# An antibody Fv against an ABM domain-containing protein

The target was an ABM domain-containing protein from Enterobacterales.

Target sequence: MHSLINVIAYITAKPGHETIVERALKVAEQAVQAEAGCQSYVLTQDIQQPRRYVMLECWSSQDALDTHMQQPPFKTLLAEIDGLAELEVVVTKTLAE

Starting Fv, with heavy (HC) and light (LC) chains each numbered sequentially: VH: QVQLQESGPGLVKPSETLSLTCTVSGFSILTRLMHWVRQAPGKGLEWLGVIFGEFFDDYNTPFTSRLTISVDTSKNQFSLKLSSVTAADTAVYYCARLGRRDKSHWGQGTLVTVSS VL: EIVLTQSPDFQSVTPKEKVTITCRASQSVGDNLHWYQQKPDQSPKLLIKHASTLDSGIPSRFSGSGSGTDFTLTINSLEAEDAATYYCQQFRNGIITFGQGTKLEIK

Co-folded model of the target and the binder:
């Protein structure tokens, strides 16, 4: 199987909640590294919009991504940022050359 | 304005399925954790489960075999189905957005009586 | 699973008294412990979030304290309208637990 699953997760903190949201995202970044099928999981910040964070993810399969969404790191992240940030998730496959 | 409102039959026969719907306005249910909680007459609050959009749902342990929570994204609604009910399932059922760092919003609650 | 145990289950109280309600968690919840008030035939109302922060519009006679496993809700000068049932609640991984409740009645 050569088609990896990419995820672009946009997390925009509400004004005044940036530190809490960033901390929760960093905890998730560390915890997710050990999950089966995690190829990469990297927290980044929009240079022009500092309250917007972007988690750049790559998963070995859709099943790995589906499993991740049921694991404690993701559930903990959502519980920590619920009401403090807006979440938008885009799931892509890598296009062949 | 944020509003949550439960709807469904107030009377359900034993062994049948209890079905309730929460209609939400003022925000998108896809962006928040949404909960069901019940309260038997004269008893405390009992958390039933949670749903986050189409990403995940999770349930209090005693209910994992009987309870399903689902969303209808086009109507901004989420629903509860509890199968094989008994008199012990008689309760006021609430839908809620439970704040941890922000405000909580509850529906008014709907009484469901399980009786022959 | 985290179990929240409140004390007392019931208390008969006199207006203007100081009232203290406790909540103990079976394992640490940090400061992720919240307090609700429920009056008869009403939905629960959030009083205190994160152990000690009053929700907006809540009278200052209410206060909360604690962290880890032991938490306290205090009503410094009870008013008749404070007769209600009080619940502690915790979050963990999207999972919620309520304490069994403490009912306050006016003598």
């Amino acid at each position: 199987m050569h088609s990896l699953i990419n995820v672009i997760a946009y997390i925009t903190a509400k004004p005044g909640h940036e530190t809490i949201v960033e901390r929760a995202l960093k905890v998730a970044e560390q915890a997710v590294q050990a999950e089966a099928g995690c190829q990469s999981y990297v927290l980044t910040q929009d240079i022009q919009q500092p309250r917007r964070y972007v988690m750049l993810e790559c998963w070995s399969s859709q099943d790995a991504l589906d499993t991740h969404m049921q694991q404690p790191p993701f559930k903990t992240l959502l519980a920590e940022i619920d009401g403090l940030a807006e979440l938008e998730v885009v799931v892509t496959k890598t296009l062949a050359e | 304005q944020v509003q949550l409102q439960e709807s469904g039959p107030g009377l359900v026969k034993p062994s049948e399925t209890l079905s309730l719907t929460c209609t939400v306005s003022g925000f998108s249910i896809l962006t928040r954790l949404m909960h069901w909680v019940r309260q038997a007459p004269g008893k405390g609050l009992e958390w039933l489960g949670v749903i986050f959009g189409e990403f995940f749902d999770d349930y209090n342990t005693p209910f994992t075999s009987r309870l399903t929570i689902s969303v209808d994204t086009s109507k901004n609604q989420f629903s509860l189905k509890l199968s094989s009910v008994t008199a012990a399932d008689t309760a006021v059922y609430y839908c809620a957005r439970l704040g941890r760092r922000d405000k909580s919003h509850w529906g008014q609650g709907t009484l469901v009586t399980v009786s022959s | 699973e985290i179990v929240l145990t409140q004390s007392p289950d019931f208390q008969s109280v006199t207006p203007k008294e100081k009232v203290t309600i406790t909540c103990r968690a079976s394992q640490s919840v940090g400061d992720n412990l919240h307090w609700y008030q429920q009056k008869p035939d009403q939905s629960p109302k959030l009083l205190i979030k994160h152990a000690s922060t009053l929700d907006s519009g809540i009278p200052s006679r209410f206060s909360g304290s604690g962290s880890g496993t032991d938490f306290t809700l205090t009503i410094n000068s009870l008013e008749a309208e404070d007769a209600a049932t009080y619940y502690c609640q915790q979050f963990r991984n999207g999972i919620i637990t309520f304490g069994q409740g403490t009912k306050l009645e006016i003598k």

All structures and binding outcomes here are predictions from a modeled interface, not measurements.

## CDR-L3, CDR-H2 and CDR-H1 along the target's helical face

Variant 1, LC N93E in CDR-L3, gave a predicted gain and became the baseline. LC Asn93 had hydrogen-bonded to target Thr76, whereas the glutamate only grazed target Pro72, Lys75 and Thr76. HC Arg100 also lost its hydrogen bond to the backbone of target Ala79. These contacts did not explain the gain.

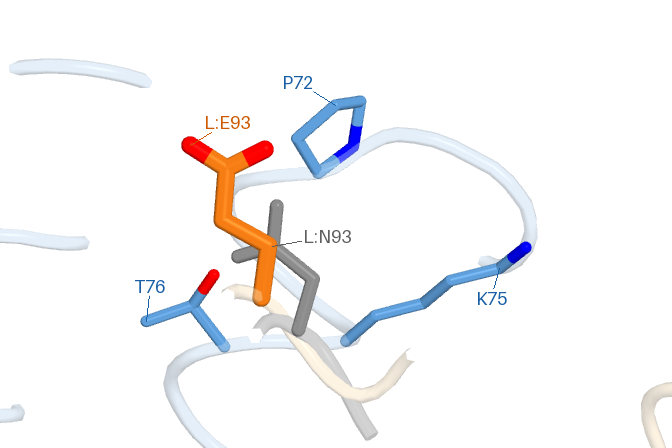
LC N93E beside target Pro72, Lys75 and Thr76, with the old side chain gray, the new one orange and target residues blue. Throughout, dashed lines are the polar contacts of just the one model drawn; only those that persist from model to model count as bonds in the text.

Variant 2, HC F56V in CDR-H2, was predicted to weaken binding greatly and was dropped. The phenylalanine had lain against target Met69, Phe74, Lys75 and Leu78, while valine reached only Phe74 and Leu78. The short, branched side chain probably covered too little of this largely nonpolar helical surface.

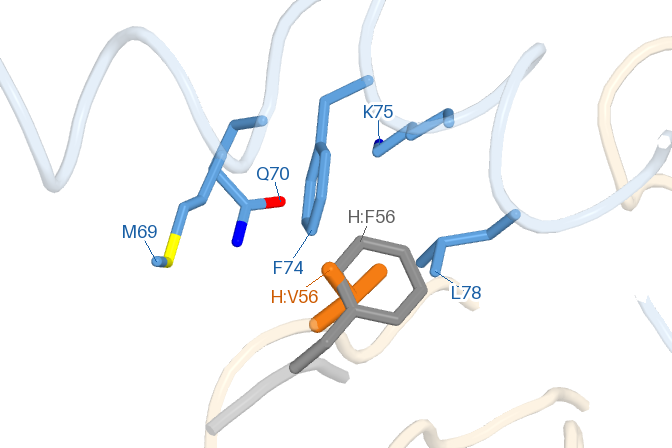
HC F56V with target Met69, Gln70, Phe74, Lys75 and Leu78.

In variant 3, HC L33K in CDR-H1 brought a large predicted loss, leaving the baseline unchanged. The leucine had packed against target Leu78 and Asp82, with its backbone hydrogen-bonded to Asp82. The lysine variant could not be placed reliably, so its contacts were unknown. The cost of burying a charge at a close-packed site was one plausible cause.

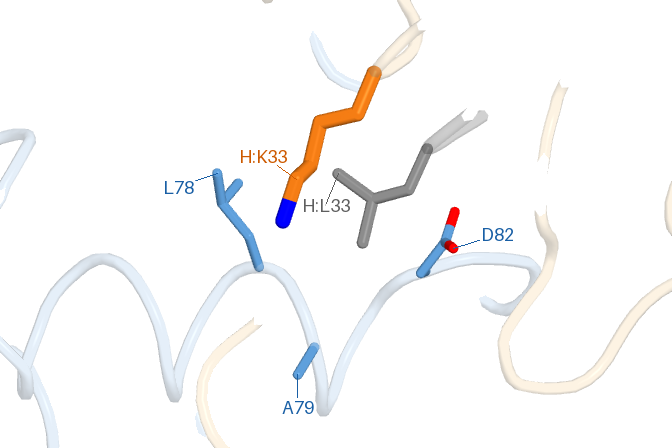
HC L33K with target Leu78, Ala79 and Asp82.

## CDR-H2 and the CDR3 loops, from target Met69 to Val89

Variant 4 combined HC F55I, HC R101Y and LC R92L for a predicted gain, and all three entered the baseline. In CDR-H2, HC Ile55 kept the phenylalanine's packing against target Val89 but not Met69. In CDR-H3, HC Tyr101 replaced the arginine's salt bridge to target Glu80 with a hydrogen bond and stayed against target Leu84. LC position 92 made no lasting target contact with either side chain, and HC Arg100 regained its bond to the target Ala79 backbone. No single mutation could be credited.

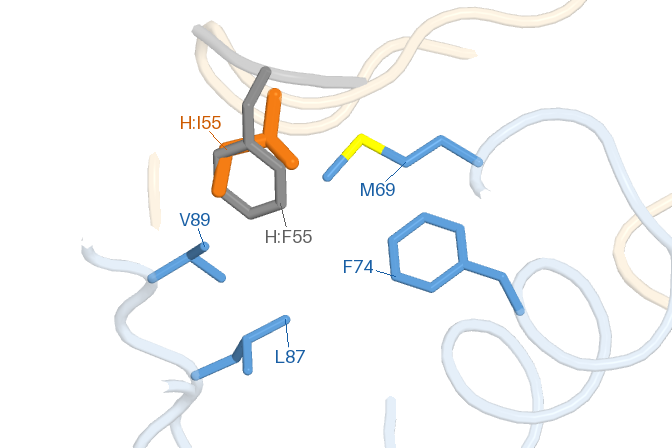
HC F55I with target Met69, Phe74, Leu87 and Val89.

Variant 5, LC E93H, left predicted binding about the same and was not kept. Where the glutamate had made only glancing contacts, histidine hydrogen-bonded to target Thr76, while HC Arg100 lost its bond to the target Ala79 backbone. One bond may simply have offset the other.

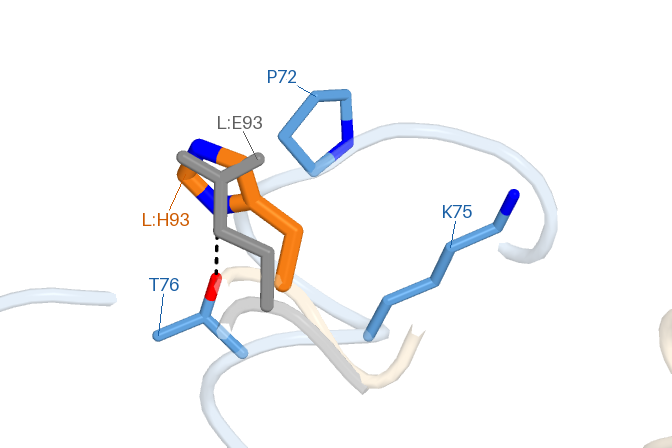
LC E93H with target Pro72, Lys75 and Thr76.

Together, HC F56H, LC F91P and LC G94R in variant 6 were predicted to weaken binding, so the baseline stood. HC His56 retained the packing against target Phe74, Lys75 and Leu78 and added a hydrogen bond to the target Met69 backbone. LC Pro91, like the phenylalanine before it, only brushed target Ala79. LC Arg94 put a positive charge near target Lys75, which the glycine had scarcely touched, and HC Tyr101 lost its hydrogen bond to target Glu80. Charge repulsion was a reasonable suspect, although the mutations were not tested separately.

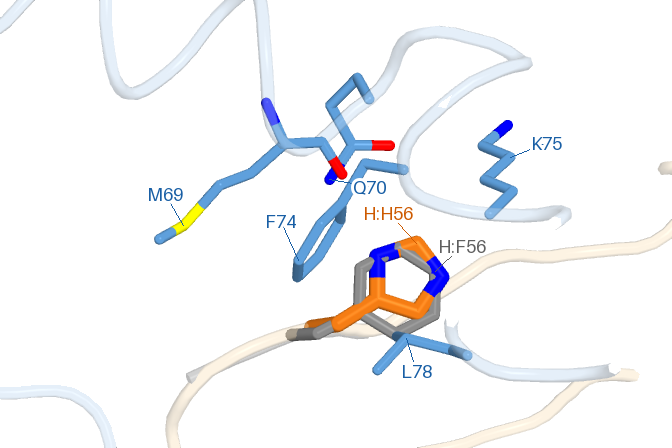
HC F56H with target Met69, Gln70, Phe74, Lys75 and Leu78.

## The heavy-chain loops around target Glu80, Asp82 and Leu87

Variant 7 carried HC F52V, HC L98H and HC R100M, and was discarded after a large predicted loss. In CDR-H2, HC Phe52 had rested on target Leu87, but valine merely grazed target Leu78. HC Met100 lay against target Ala79 and Glu80 without the arginine's hydrogen bond or salt bridge, and HC position 98 remained in marginal contact with target Asp82. Elsewhere, HC Ile55 gained packing against target Leu87, while HC Leu33 lost its packing against target Leu78. Reduced nonpolar bulk and lost polar bonds could both have contributed.

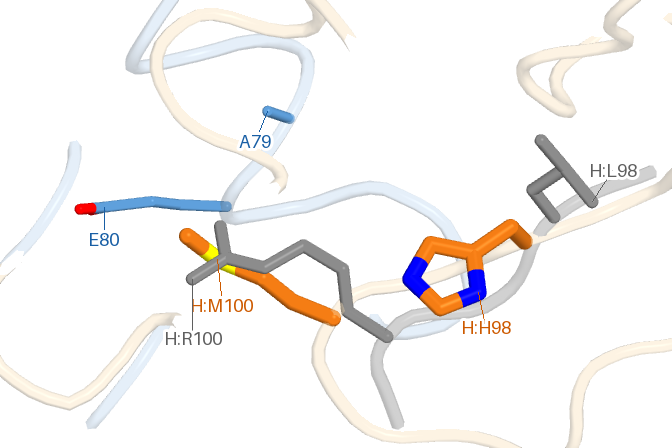
HC R100M and HC L98H with target Ala79 and Glu80.

HC R32T, HC F52G and HC Y101Q, combined in variant 8, were predicted to weaken binding sharply and were not carried forward. In the baseline, HC Arg32 formed a salt bridge with target Asp82 and packed against it and Gly83. HC Phe52 covered target Leu87, and HC Tyr101 engaged target Glu80 and Leu84. The variant yielded no trustworthy binding arrangement. Shrinking contact residues in all three heavy-chain loops probably removed too much support at once.

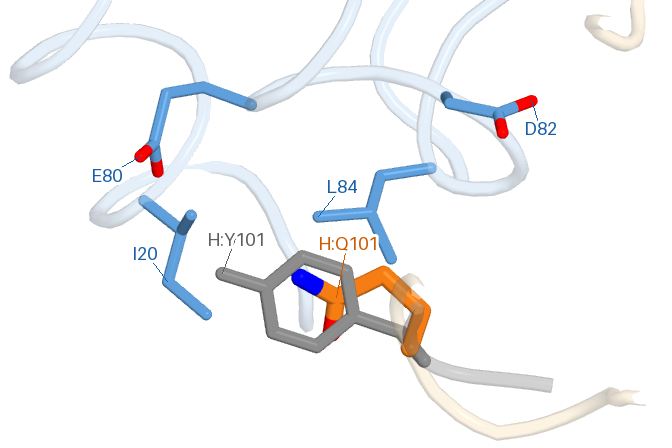
HC Y101Q with target Ile20, Glu80, Asp82 and Leu84.

Variant 9, HC T31N in CDR-H1, was predicted to strengthen binding and became the baseline. The threonine had only skimmed target Asp82, whereas asparagine packed against target Glu86 and hydrogen-bonded to the backbone of target Leu87. HC Tyr101 also gained packing against target Glu80. A side-chain amide can both donate and accept hydrogen bonds, which likely suited the accessible backbone of this target strand.

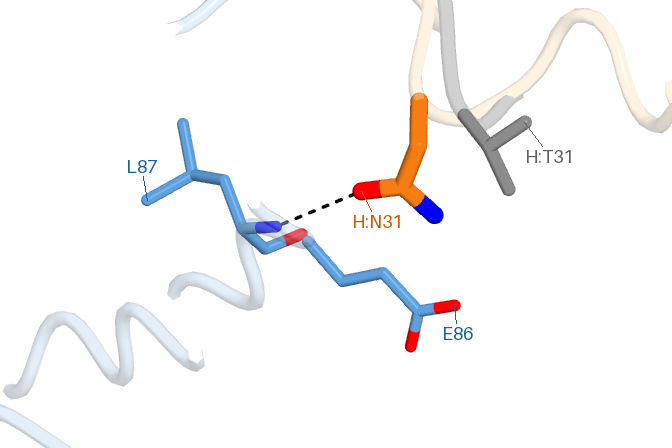
HC T31N with target Glu86 and Leu87.

## CDR-H2 and the nonpolar patch around target Leu78

Variant 10 introduced HC F52M, HC I55F and HC D58Y with little predicted change, and the baseline was retained. HC Met52 kept the phenylalanine's contact with target Leu78 but not Leu87. HC Phe55 packed against target Phe74 and Leu78, where isoleucine had made only light contacts. HC Tyr58 traded the aspartate's salt bridge with target Lys75 for a hydrogen bond to it, plus packing against Lys75 and target Gln70. Gains and losses may have canceled.

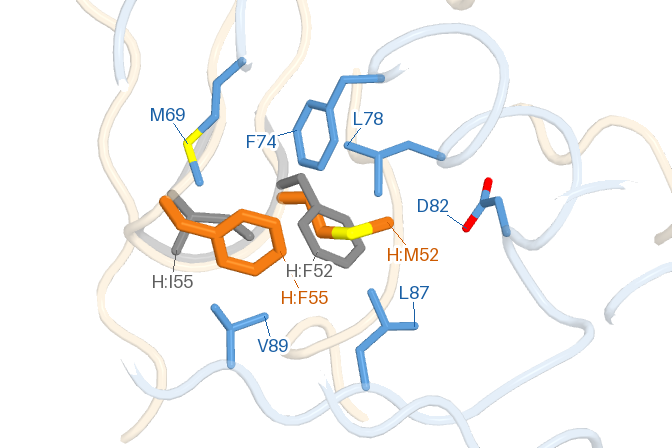
HC I55F and HC F52M with target Met69, Phe74, Leu78, Asp82, Leu87 and Val89.

With HC F56L in variant 11, predicted binding held steady, and the phenylalanine stayed in the baseline. Leucine kept the packing against target Lys75 and Leu78 but gave up target Phe74, which HC Ile55 took over. HC Leu33 gained packing against target Ala79 as LC Phe91 lost it. Set beside the valine result, this suggested that HC position 56 needed nonpolar reach more than an aromatic ring.

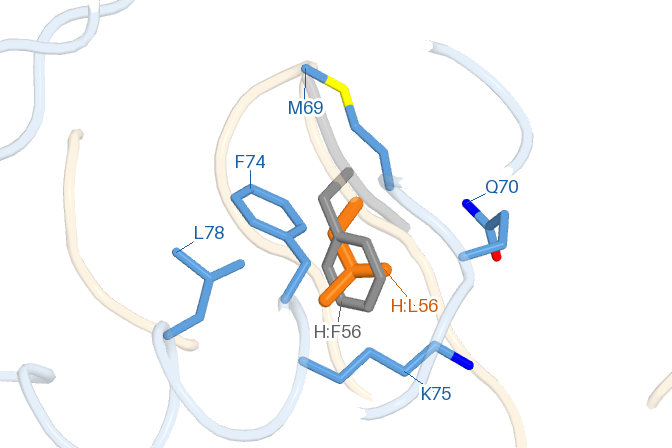
HC F56L with target Met69, Gln70, Phe74, Lys75 and Leu78.

In variant 12, HC L30K, HC F52Y and HC D57I produced a predicted gain and were adopted together. HC position 30 had no stable target contact before or after. HC Tyr52 preserved the ring's packing against target Leu78 and Leu87. HC Ile57 made a hydrogen bond through its backbone to target Gln70, which the aspartate had only brushed, and HC Ile55 gained packing against target Val89. Because the new bond did not use the side chain, CDR-H2 may have settled more closely onto the target, but the responsible mutation was not isolated.

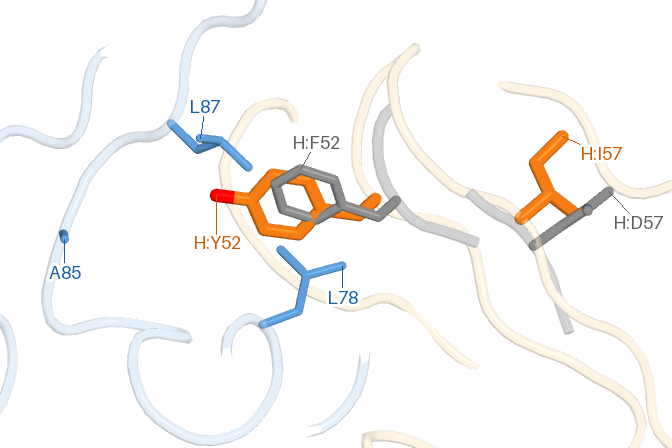
HC F52Y and HC D57I with target Leu78, Ala85 and Leu87.

## CDR-H3 and CDR-L3 beside target Lys75, Ala79 and Glu80

Variant 13, the reversion HC Y101R, was predicted to be roughly neutral and was not adopted. Arginine restored the salt bridge to target Glu80 in place of the tyrosine's hydrogen bond and packing, and it still contacted target Leu84. LC Ile95 lost its packing against target Lys75. Either side chain apparently served, each offering a polar tip for the glutamate and a nonpolar surface for the leucine.

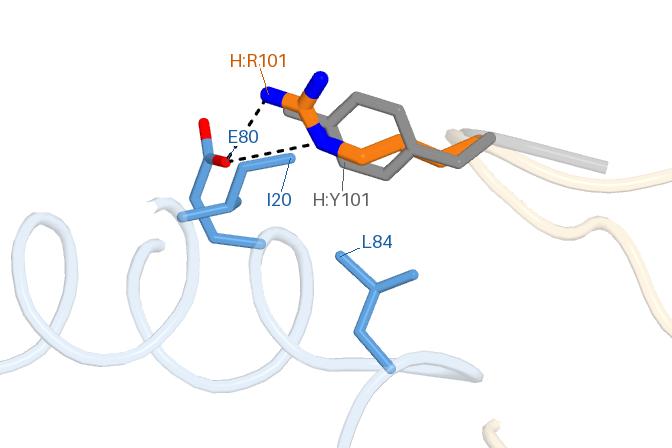
HC Y101R with target Ile20, Glu80 and Leu84.

LC F91Y, in variant 14, made no appreciable difference to predicted binding, so the baseline stood. Tyrosine turned a glancing contact with target Ala79 into packing, while LC Ile95 no longer packed against target Lys75. The exchange seemed to yield no net benefit.

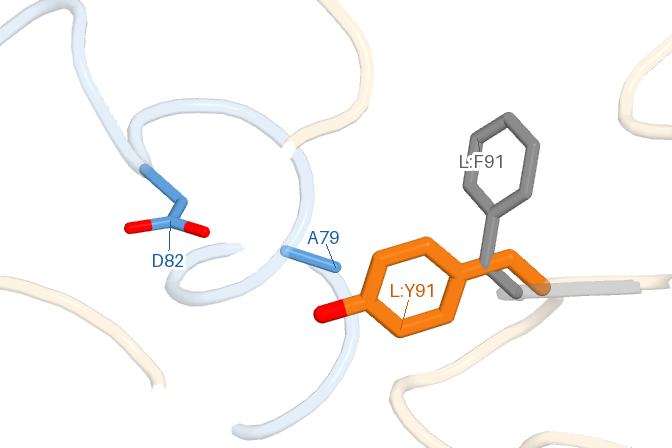
LC F91Y with target Ala79 and Asp82.

Variant 15, HC R100L, left predicted binding essentially unchanged and was set aside. The arginine had packed against target Ala79 and formed a salt bridge with target Glu80, whereas leucine held no consistent contact. The packing of LC Ile95 against target Lys75 also disappeared. The salt bridge therefore appeared dispensable, as can happen when water competes for both charges. This hinted that the predicted loss in variant 7 involved its other mutations, though the baseline and replacement differed.

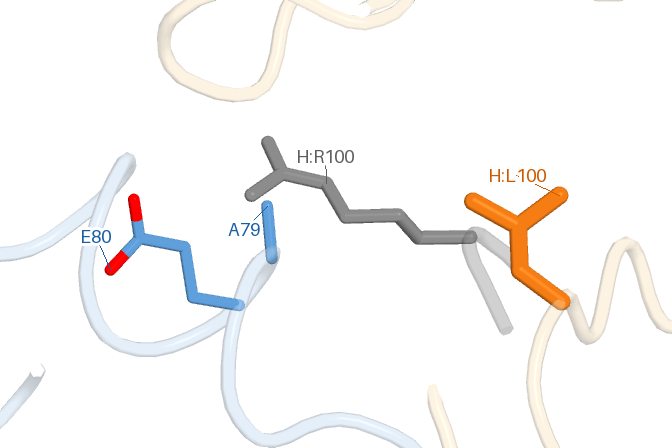
HC R100L with target Ala79 and Glu80.

Variant 16 joined HC R100L with HC Y101H and LC E93Q, and was predicted to bind about as well as the baseline, which it did not replace. HC Leu100 lacked the salt bridge but this time packed against target Ala79. HC His101 hydrogen-bonded to the target Glu80 backbone and kept contact with target Leu84. LC Glu93 by now packed against target Pro72 and Lys75 in the baseline. Glutamine kept only Pro72, and LC Ile95 also lost its Lys75 packing. This side of the interface seemed tolerant of losing charged residues.

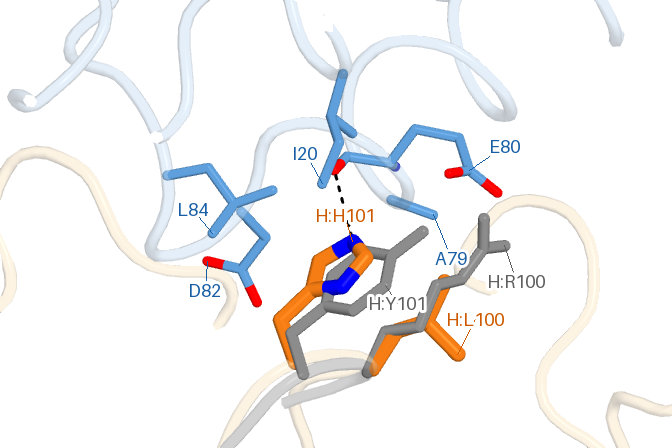
HC Y101H and HC R100L with target Ile20, Ala79, Glu80, Asp82 and Leu84.

In variant 17, LC E93S gave neither a predicted gain nor a loss and was not kept. Serine packed against target Lys75 but not Pro72, and LC Ile95 again lost its Lys75 packing. With histidine, glutamine and serine all tolerated, attraction to target Lys75 was an unlikely explanation for the predicted gain in variant 1.

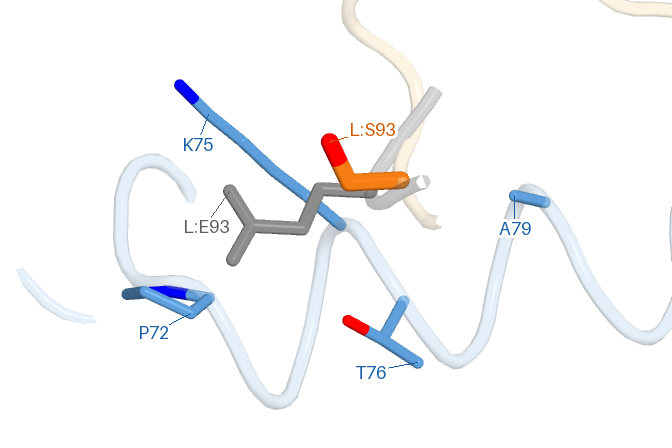
LC E93S with target Pro72, Lys75, Thr76 and Ala79.

## The whole interface

The best design was variant 12, which showed a large predicted gain over the starting Fv and a confidently modeled interface. It carried HC L30K, T31N, F52Y, F55I, D57I and R101Y, along with LC R92L and N93E.

Final sequence: VH: QVQLQESGPGLVKPSETLSLTCTVSGFSIKNRLMHWVRQAPGKGLEWLGVIYGEIFIDYNTPFTSRLTISVDTSKNQFSLKLSSVTAADTAVYYCARLGRYDKSHWGQGTLVTVSS VL: EIVLTQSPDFQSVTPKEKVTITCRASQSVGDNLHWYQQKPDQSPKLLIKHASTLDSGIPSRFSGSGSGTDFTLTINSLEAEDAATYYCQQFLEGIITFGQGTKLEIK

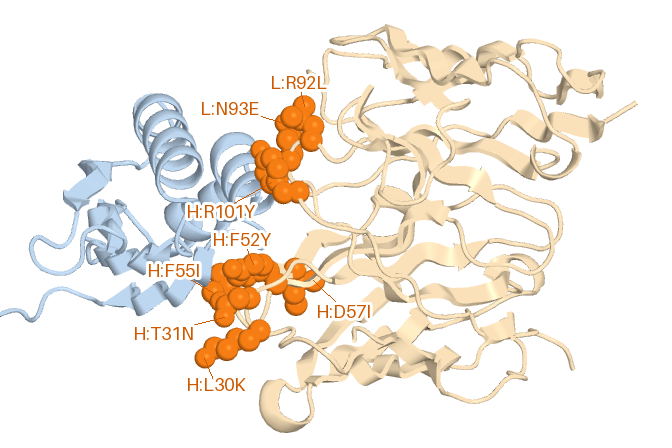
The final complex, with the target pale blue, the binder pale orange and side chains that differ from the start as orange spheres.

The predictions favored substantial nonpolar side chains over target Phe74, Leu78, Leu87 and Val89, supplied by HC Leu33, Tyr52, Ile55 and Phe56. Leucine also served at HC position 56, and methionine at 52 and phenylalanine at 55 were tolerated within one combined variant.

Around that patch, the favored design placed polar partners. HC Asn31 bonded to the target Leu87 backbone, the best-explained gain from a single mutation. HC Arg32 and the HC Leu33 backbone engaged target Asp82, the HC Ile57 backbone met target Gln70, and HC Asp58 paired with target Lys75, although the worth of these bonds was not isolated. HC positions 100 and 101 and LC position 93 were more permissive, with every tolerated residue at HC 101 keeping a polar bond to target Glu80 and packing against target Leu84.

The predictions argued most directly against a short side chain such as valine at HC position 56 and against lysine at HC position 33. On the weaker evidence of combined mutations, they also disfavored shrinking HC position 52 to valine or glycine, trimming several contact residues at once, and placing a positive charge at LC position 94 beside target Lys75.